# Designing a minibinder against RecX

A phenylalanine among arginines and lysines marks this site on the regulatory protein RecX from an Actinomycetes bacterium. Every structure and binding outcome below comes from computation rather than experiment.

Target sequence: MSSEASFDELVELAVGRGLVYIGFRARTVLETQNKLIQKGIAEEVVQGAIARLIEMEYLDDRKFALSFVEDRRDLDGWGNSRIRTRLMALGAERDAIDAAFAVEDEETELRRAVAFLNGRLTQPAEQTAERRRAIGLLVRRGYTFETASDAIRAHARAHS

Starting binder, 91 residues: SIEELIERIEDEAEDQGGLLSLEEILEIVRILMENATNEPGDVREVGEFMRGVFRLNNLTPEERRAVAEEAVRNATPDSPRAAAAIVRLLQ

In silico complex, binder last:
């Protein structure tokens, strides 16, 4: 870096570093901001670079959250609670997270939980101990207690 | 963990502008196959990372095939699904 680099030149260099970071995989705004700060880039320059990356549409927390939710549901089979917790840890904004979950209705979440039970249970979970175990399986995968309970009942009705 | 390993590799590659020689990419693949498991998270992480490597380095079809072949050659009993994730990038 030149000893005479202007602010705009420093921002452009930081944008370049951000593009490489994002080029490996999609990132949140917060992840990218933290990465550039970690590299020792001055806060004012980081803010300028982040603004540019957002303007260029390389950073978009709403798009990130939508894709993240879709991938974790389809590839990893996570329930909504686990996905939301991870998105919050990655620094996605609350409204981006909420918008990502608004795309799907509650019945689709329930169907995924029931499908999980179909793969794990040989018979309906009707006894108290069986229900506790089934609830545990679903909660560990990221389904809420309410969804887990509904899924057990729906699974039992379908297999009675 | 495979995520920590990938993070270290990414940090090193970032210092080179994301540009890696074919030999460096082949070495990375060997390391990934030795350390990845068939867990869905590992498979996803390897696939996402290697897609980024292919994108940032603009590999030719021949170079992509060489990388995929290296993945298959170096897969352990614990990493065949991770190797398959790299092979899928040829499409």
């Amino acid at each position: 870096m030149s000893s005479e680099a202007s602010f705009d030149e420093l921002v452009e260099l930081a944008v370049g570093r951000g593009l490489v970071y994002i080029g490996f995989r999609a990132r949140t705004v917060l992840e990218t901001q933290n990465k550039l700060i970690q590299k020792g880039i001055a806060e004012e320059v980081v803010q300028g670079a982040i603004a540019r990356l957002i303007e260029m549409e390389y950073l978009d927390d709403r798009k990130f959250a939508l894709s993240f939710v879709e991938d974790r549901r389809d590839l990893d089979g996570w329930g909504n609670s686990r996905i939301r917790t991870r998105l919050m840890a990655l620094g996605a904004e609350r409204d981006a997270i909420d918008a990502a979950f608004a795309v799907e209705d509650e019945e689709t979440e329930l169907r995924r939980a029931v499908a999980f039970l179909n793969g794990r249970l040989t018979q309906p979970a009707e006894q108290t101990a069986e229900r506790r175990r089934a609830i545990g399986l679903l909660v560990r995968r990221g389904y809420t207690f309410e969804t887990a309970s509904d899924a057990i009942r729906a699974h039992a009705r379908a297999h009675s | 963990s495979i995520e920590e390993l990938i993070e270290r590799i990414e940090d090193e590659a970032e210092d080179q502008g994301g540009l890696l020689s074919l030999e460096e990419i082949l070495e990375i693949v060997r390391i990934l196959m030795e350390n990845a498991t068939n867990e869905p998270g590992d498979v996803r992480e390897v696939g996402e990372f290697m897609r980024g490597v292919f994108r940032l380095n603009n590999l030719t079809p021949e170079e992509r095939r060489a990388v995929a072949e290296e993945a298959v050659r170096n897969a352990t009993p614990d990493s065949p699904r991770a190797a398959a994730a790299i092979v899928r990038l040829l499409q």

That phenylalanine, target F24, initially meets binder E10 and E14 from helix 1, and F49 and L56 from helix 3. Each candidate is built on and compared with the parent, the best design so far.

## 1. E10L + R44E

Binder E10 rests on target F24 and pairs with R27. Binder R44, in helix 3, forms a salt bridge with target D76 beside the like-charged R72. Together, these edits are predicted to worsen binding sharply. No reliable pose emerges, perhaps because both salt bridges become impossible.

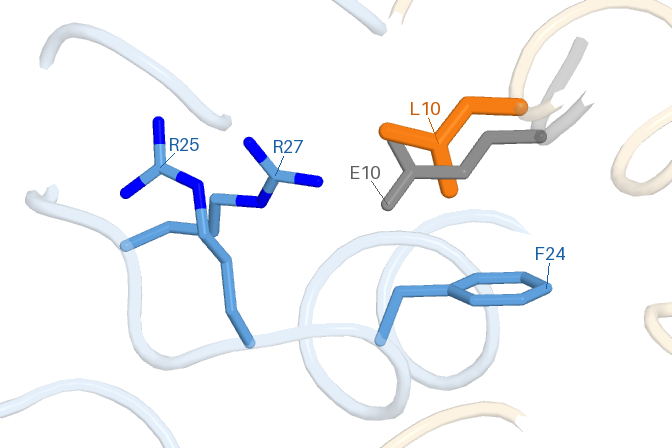
E10L near target F24, R25 and R27, with the old side chain gray, the new one orange and target residues blue. Only one of the repeated predictions is pictured each time, with dashes for its possible hydrogen bonds; the description keeps to bonds found in a majority of the models.

## 2. E45Q

Binder E45, in helix 3, forms a salt bridge with target R25. With glutamine there, predicted binding gets better. Q45 makes no lasting contact, and binder E48 also loses its bridge to R25, so the contacts do not explain the gain. This candidate becomes the parent.

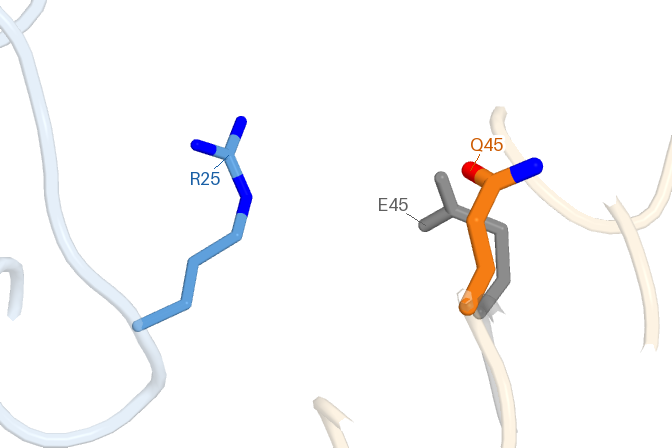
E45Q beside target R25.

## 3. E14A + E34R + L56F

Binder E14 touches target V20 and pairs with K35 and K39, E34 in helix 2 has no regular partner, and L56 lies against target G23 and F24. The combination is strongly unfavorable for predicted binding. The complex cannot be modelled confidently. Alanine may leave a gap, or phenylalanine may crowd the target.

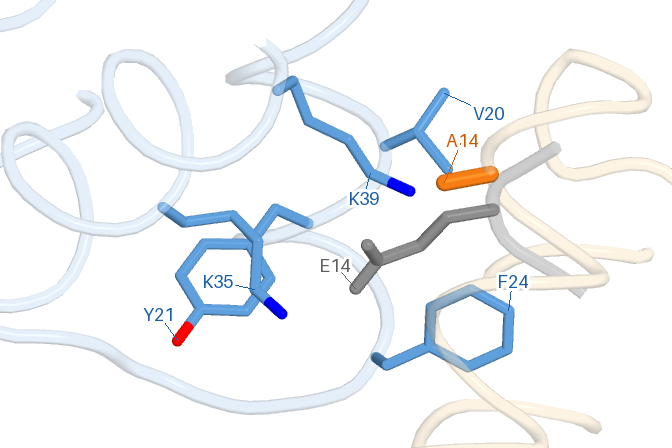
E14A among target V20, Y21, F24, K35 and K39.

## 4. G52V

Binder G52, in helix 3, just grazes target G23 and F24. Against the parent, valine is computed to be far worse. No dependable pose remains. Glycine probably lets the helices approach closely, leaving no room for a branched side chain.

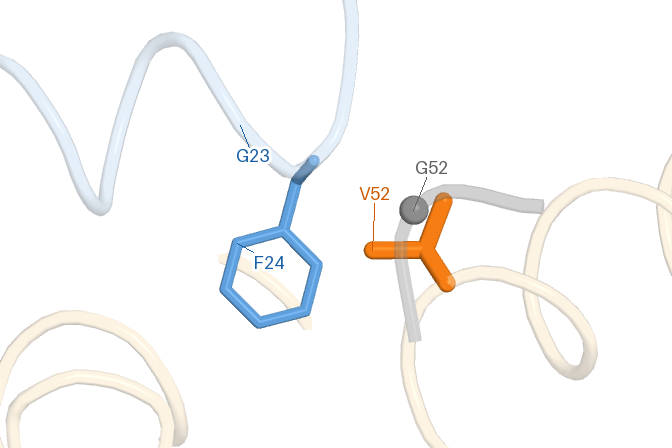
G52V opposite target G23 and F24.

## 5. R44N

Binder R44 lies along target R72, L75 and D76, pairing with the aspartate. In the calculations, asparagine appears to compromise binding. N44 still touches L75 and hydrogen-bonds to its backbone and to D76, but the salt bridge goes, as do those from binder E14 to target K39 and binder D15 to target R17. Arginine's reach and charge seem to outweigh any repulsion from R72.

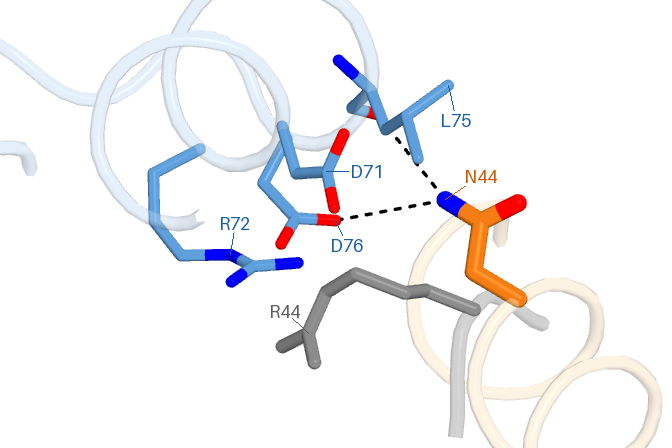
R44N with target D71, R72, L75 and D76.

## 6. E10A + E14F

Binder E10 contacts target F24 and R27, while E14 touches target V20 and pairs with K35 and K39. These edits are expected to improve binding. A10 only brushes F24, but F14 nestles against target R17, V20, Y21, K35 and K39. Binder E7 gains a salt bridge to target R27, and binder E39 gains one to target R120.

The ring plausibly suits this patch because lysine and arginine have long nonpolar stems, though neither edit is tested alone. Both are carried forward.

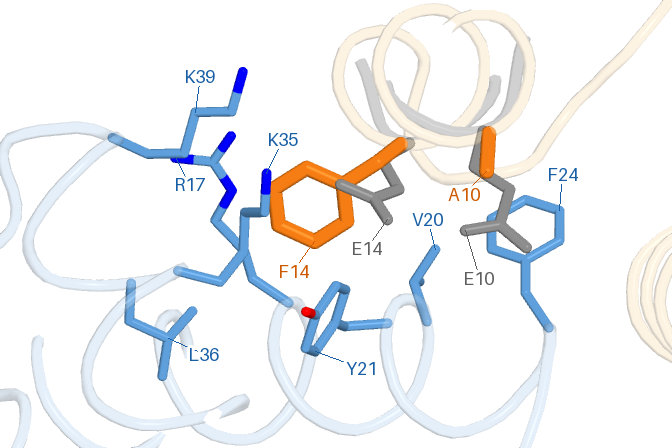
E14F and E10A with target R17, V20, Y21, F24, K35, L36 and K39.

## 7. E39D

Binder E39, in a loop, pairs with target R120. With aspartate, predicted binding stays about where it was. D39 loses that bridge and only skims target R141, suggesting the bridge contributes little. The parent keeps E39.

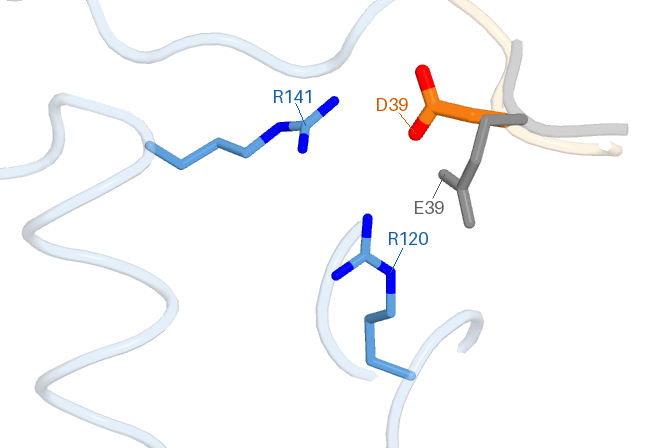
E39D near target R120 and R141.

## 8. A13E + E39K + R44Q

Binder A13, in helix 1, sits on target F24, while E39 and R44 pair with target R120 and D76, respectively. The set is highly unfavorable for modelled binding. No trustworthy pose results. A charge against F24, a lysine facing arginines and the loss of R44 could each contribute.

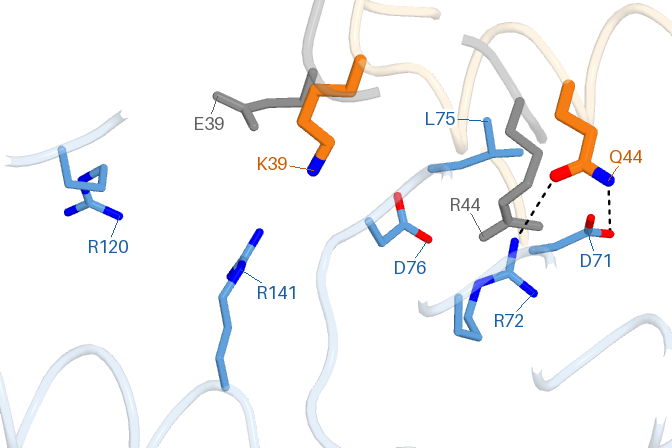
R44Q and E39K with target D71, R72, L75, D76, R120 and R141.

## 9. A10Q + L56S

Binder A10 lightly touches target F24, and L56 covers target G23 and F24. This candidate is computed to be much worse than the parent. Its placement is uncertain. Since the similarly sized glutamate fits at position 10, losing leucine's nonpolar surface is the likelier cause.

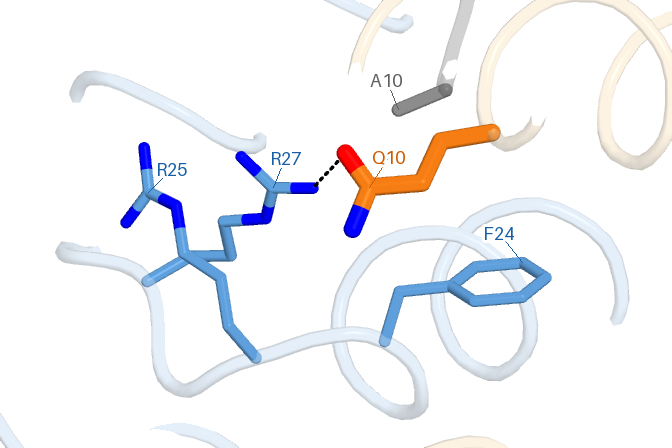
A10Q near target F24, R25 and R27.

## 10. R44M + F49W

Binder R44 pairs with target D76, and F49 leans on target F24. In the model, these edits appear to compromise binding severely. No convincing pose forms. Methionine cannot make the salt bridge, and tryptophan may be too bulky beside F24.

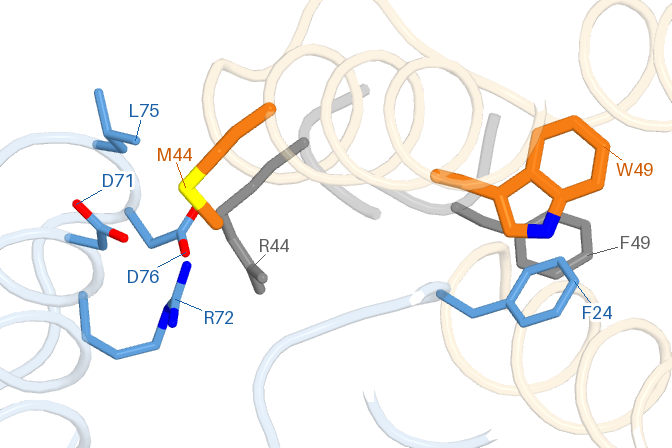
R44M and F49W with target F24, D71, R72, L75 and D76.

## 11. E7N

Binder E7, in helix 1, forms salt bridges with target R25 and R27. Asparagine is expected to worsen binding. N7 holds no persistent contact, probably because a shorter, neutral side chain cannot engage this positive loop.

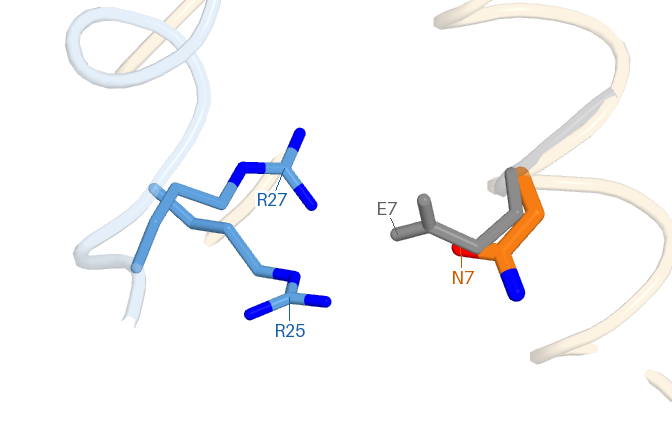
E7N facing target R25 and R27.

## 12. D15N

Binder D15, in helix 1, pairs with target K39. With asparagine, predicted binding gets worse. N15 keeps a hydrogen bond to K39, while binder E39 leaves target R120 and binder R44 no longer rests on target R72. The two side chains are nearly the same shape, so charge is probably what matters.

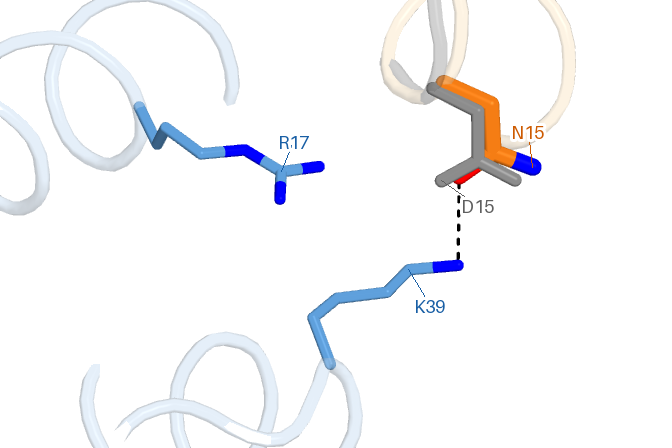
D15N beside target R17 and K39.

## 13. E7D + F14Y + T60S

Binder E7 pairs with target R25 and R27, F14 occupies the patch around target V20, and loop residue T60 has no steady partner. These conservative edits are very unfavorable for predicted binding. D7 retains its bridges and S60 stays uninvolved. Y14 hydrogen-bonds to target R17 but loses contact with K35, and binder E39 releases target R120. The hydroxyl may shift the ring, but the contacts hardly explain so large a drop.

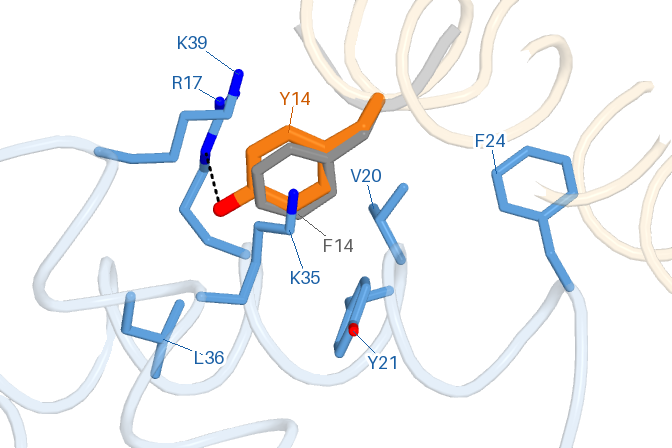
F14Y among target R17, V20, Y21, F24, K35, L36 and K39.

## 14. E7S + E39Y + R44L

Binder E7 pairs with target R25 and R27, E39 with target R120, and R44 with target D76. Relative to the parent, the computed result is far worse. S7 and Y39 make only hydrogen bonds, to R25 and R120, and L44 scarcely reaches target D71 and L75. Binder D11 trades target K35 and K39 for Y21 and R27. Removing so much complementary charge probably shifts the binder.

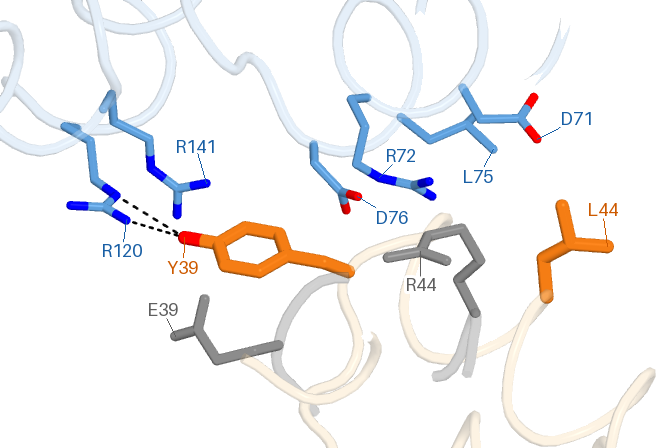
R44L and E39Y with target D71, R72, L75, D76, R120 and R141.

## 15. A10E + Q16R + E39D

Binder A10 grazes target F24, Q16 in helix 1 has no lasting contact, and E39 pairs with target R120. By the calculations, this set appears to boost binding. The restored E10 rests on F24 and takes over target R27 from binder E7. D39 pairs with target R141, and R16 finds no steady partner. E39D alone changes little, so E10 is a plausible but unproven source of the gain. All three edits enter the parent.

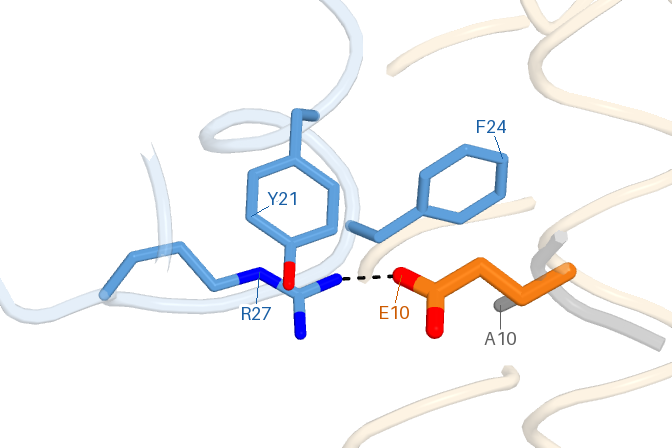
A10E with target Y21, F24 and R27.

## 16. E10K + D15A + R44A

Binder E10 pairs with target R27, D15 with target R17 and K39, and R44 with target D76. These edits are predicted to weaken binding greatly. No credible pose survives, likely because those salt bridges are removed and lysine brings positive charge toward R27.

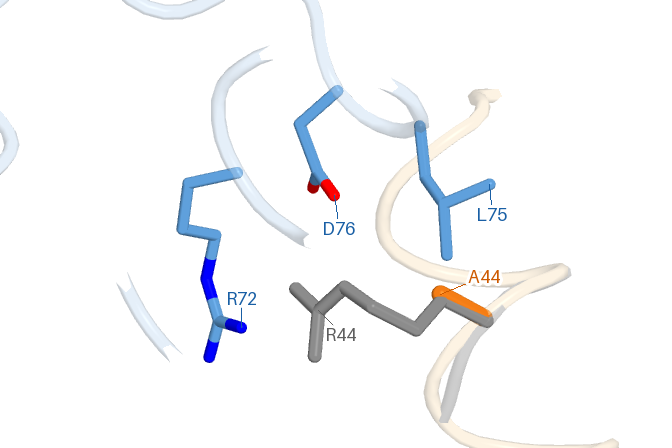
R44A laid onto the parent's pose, near target R72, L75 and D76.

## 17. P40Y

Binder P40, in helix 3, makes glancing contact with target L75 and D76. With tyrosine, expected binding is essentially unchanged. Y40 settles on L75, but binder R44 fits less closely against D76, so the effects may cancel. The parent keeps proline.

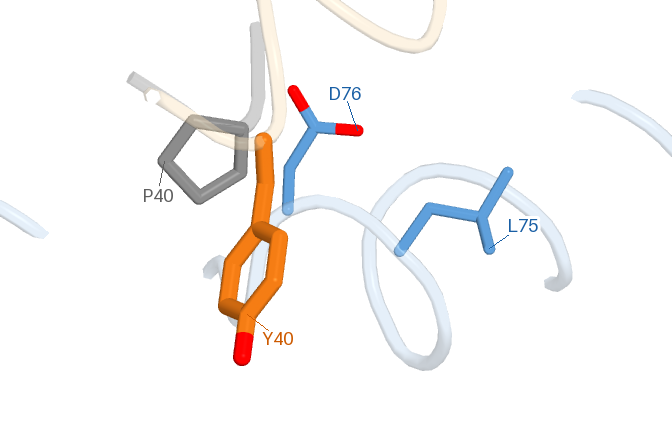
P40Y beside target L75 and D76.

## The resulting design

Candidate 15 is the best overall, carrying E14F + Q16R + E39D + E45Q relative to the start. Its predicted binding is far better than the starting binder's, and its interface is modelled confidently.

Final sequence: SIEELIERIEDEAFDRGGLLSLEEILEIVRILMENATNDPGDVRQVGEFMRGVFRLNNLTPEERRAVAEEAVRNATPDSPRAAAAIVRLLQ

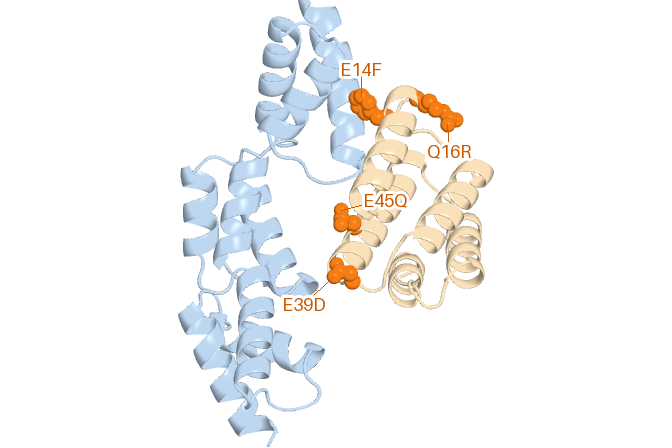
The final complex, with the target pale blue, the binder pale orange and side chains that differ from the start as orange spheres.

## What this target wants

The predictions favor a close nonpolar fit around target G23 and F24, supplied by binder A13, F49 and L56, with glycine at 52. Nearby, they favor designs with binder F14 against target V20, Y21 and the surrounding basic side chains.

Around this core they favor acids: binder E10 toward target R27, D11 toward K35 and K39, and D15 toward R17 and K39. Neutralizing binder E7 or D15 lowers predicted binding. Not every salt bridge helps, however, since binder position 45 does better as glutamine, and position 39 accepts either acid.

Binder position 44 favors arginine, which reaches target D76, and every candidate replacing it fares worse. The predictions argue against bulk at 52 and against stripping complementary charges. They also caution against changing binder 13, 49 or 56, or replacing F14 with tyrosine, although that evidence comes only from combined edits.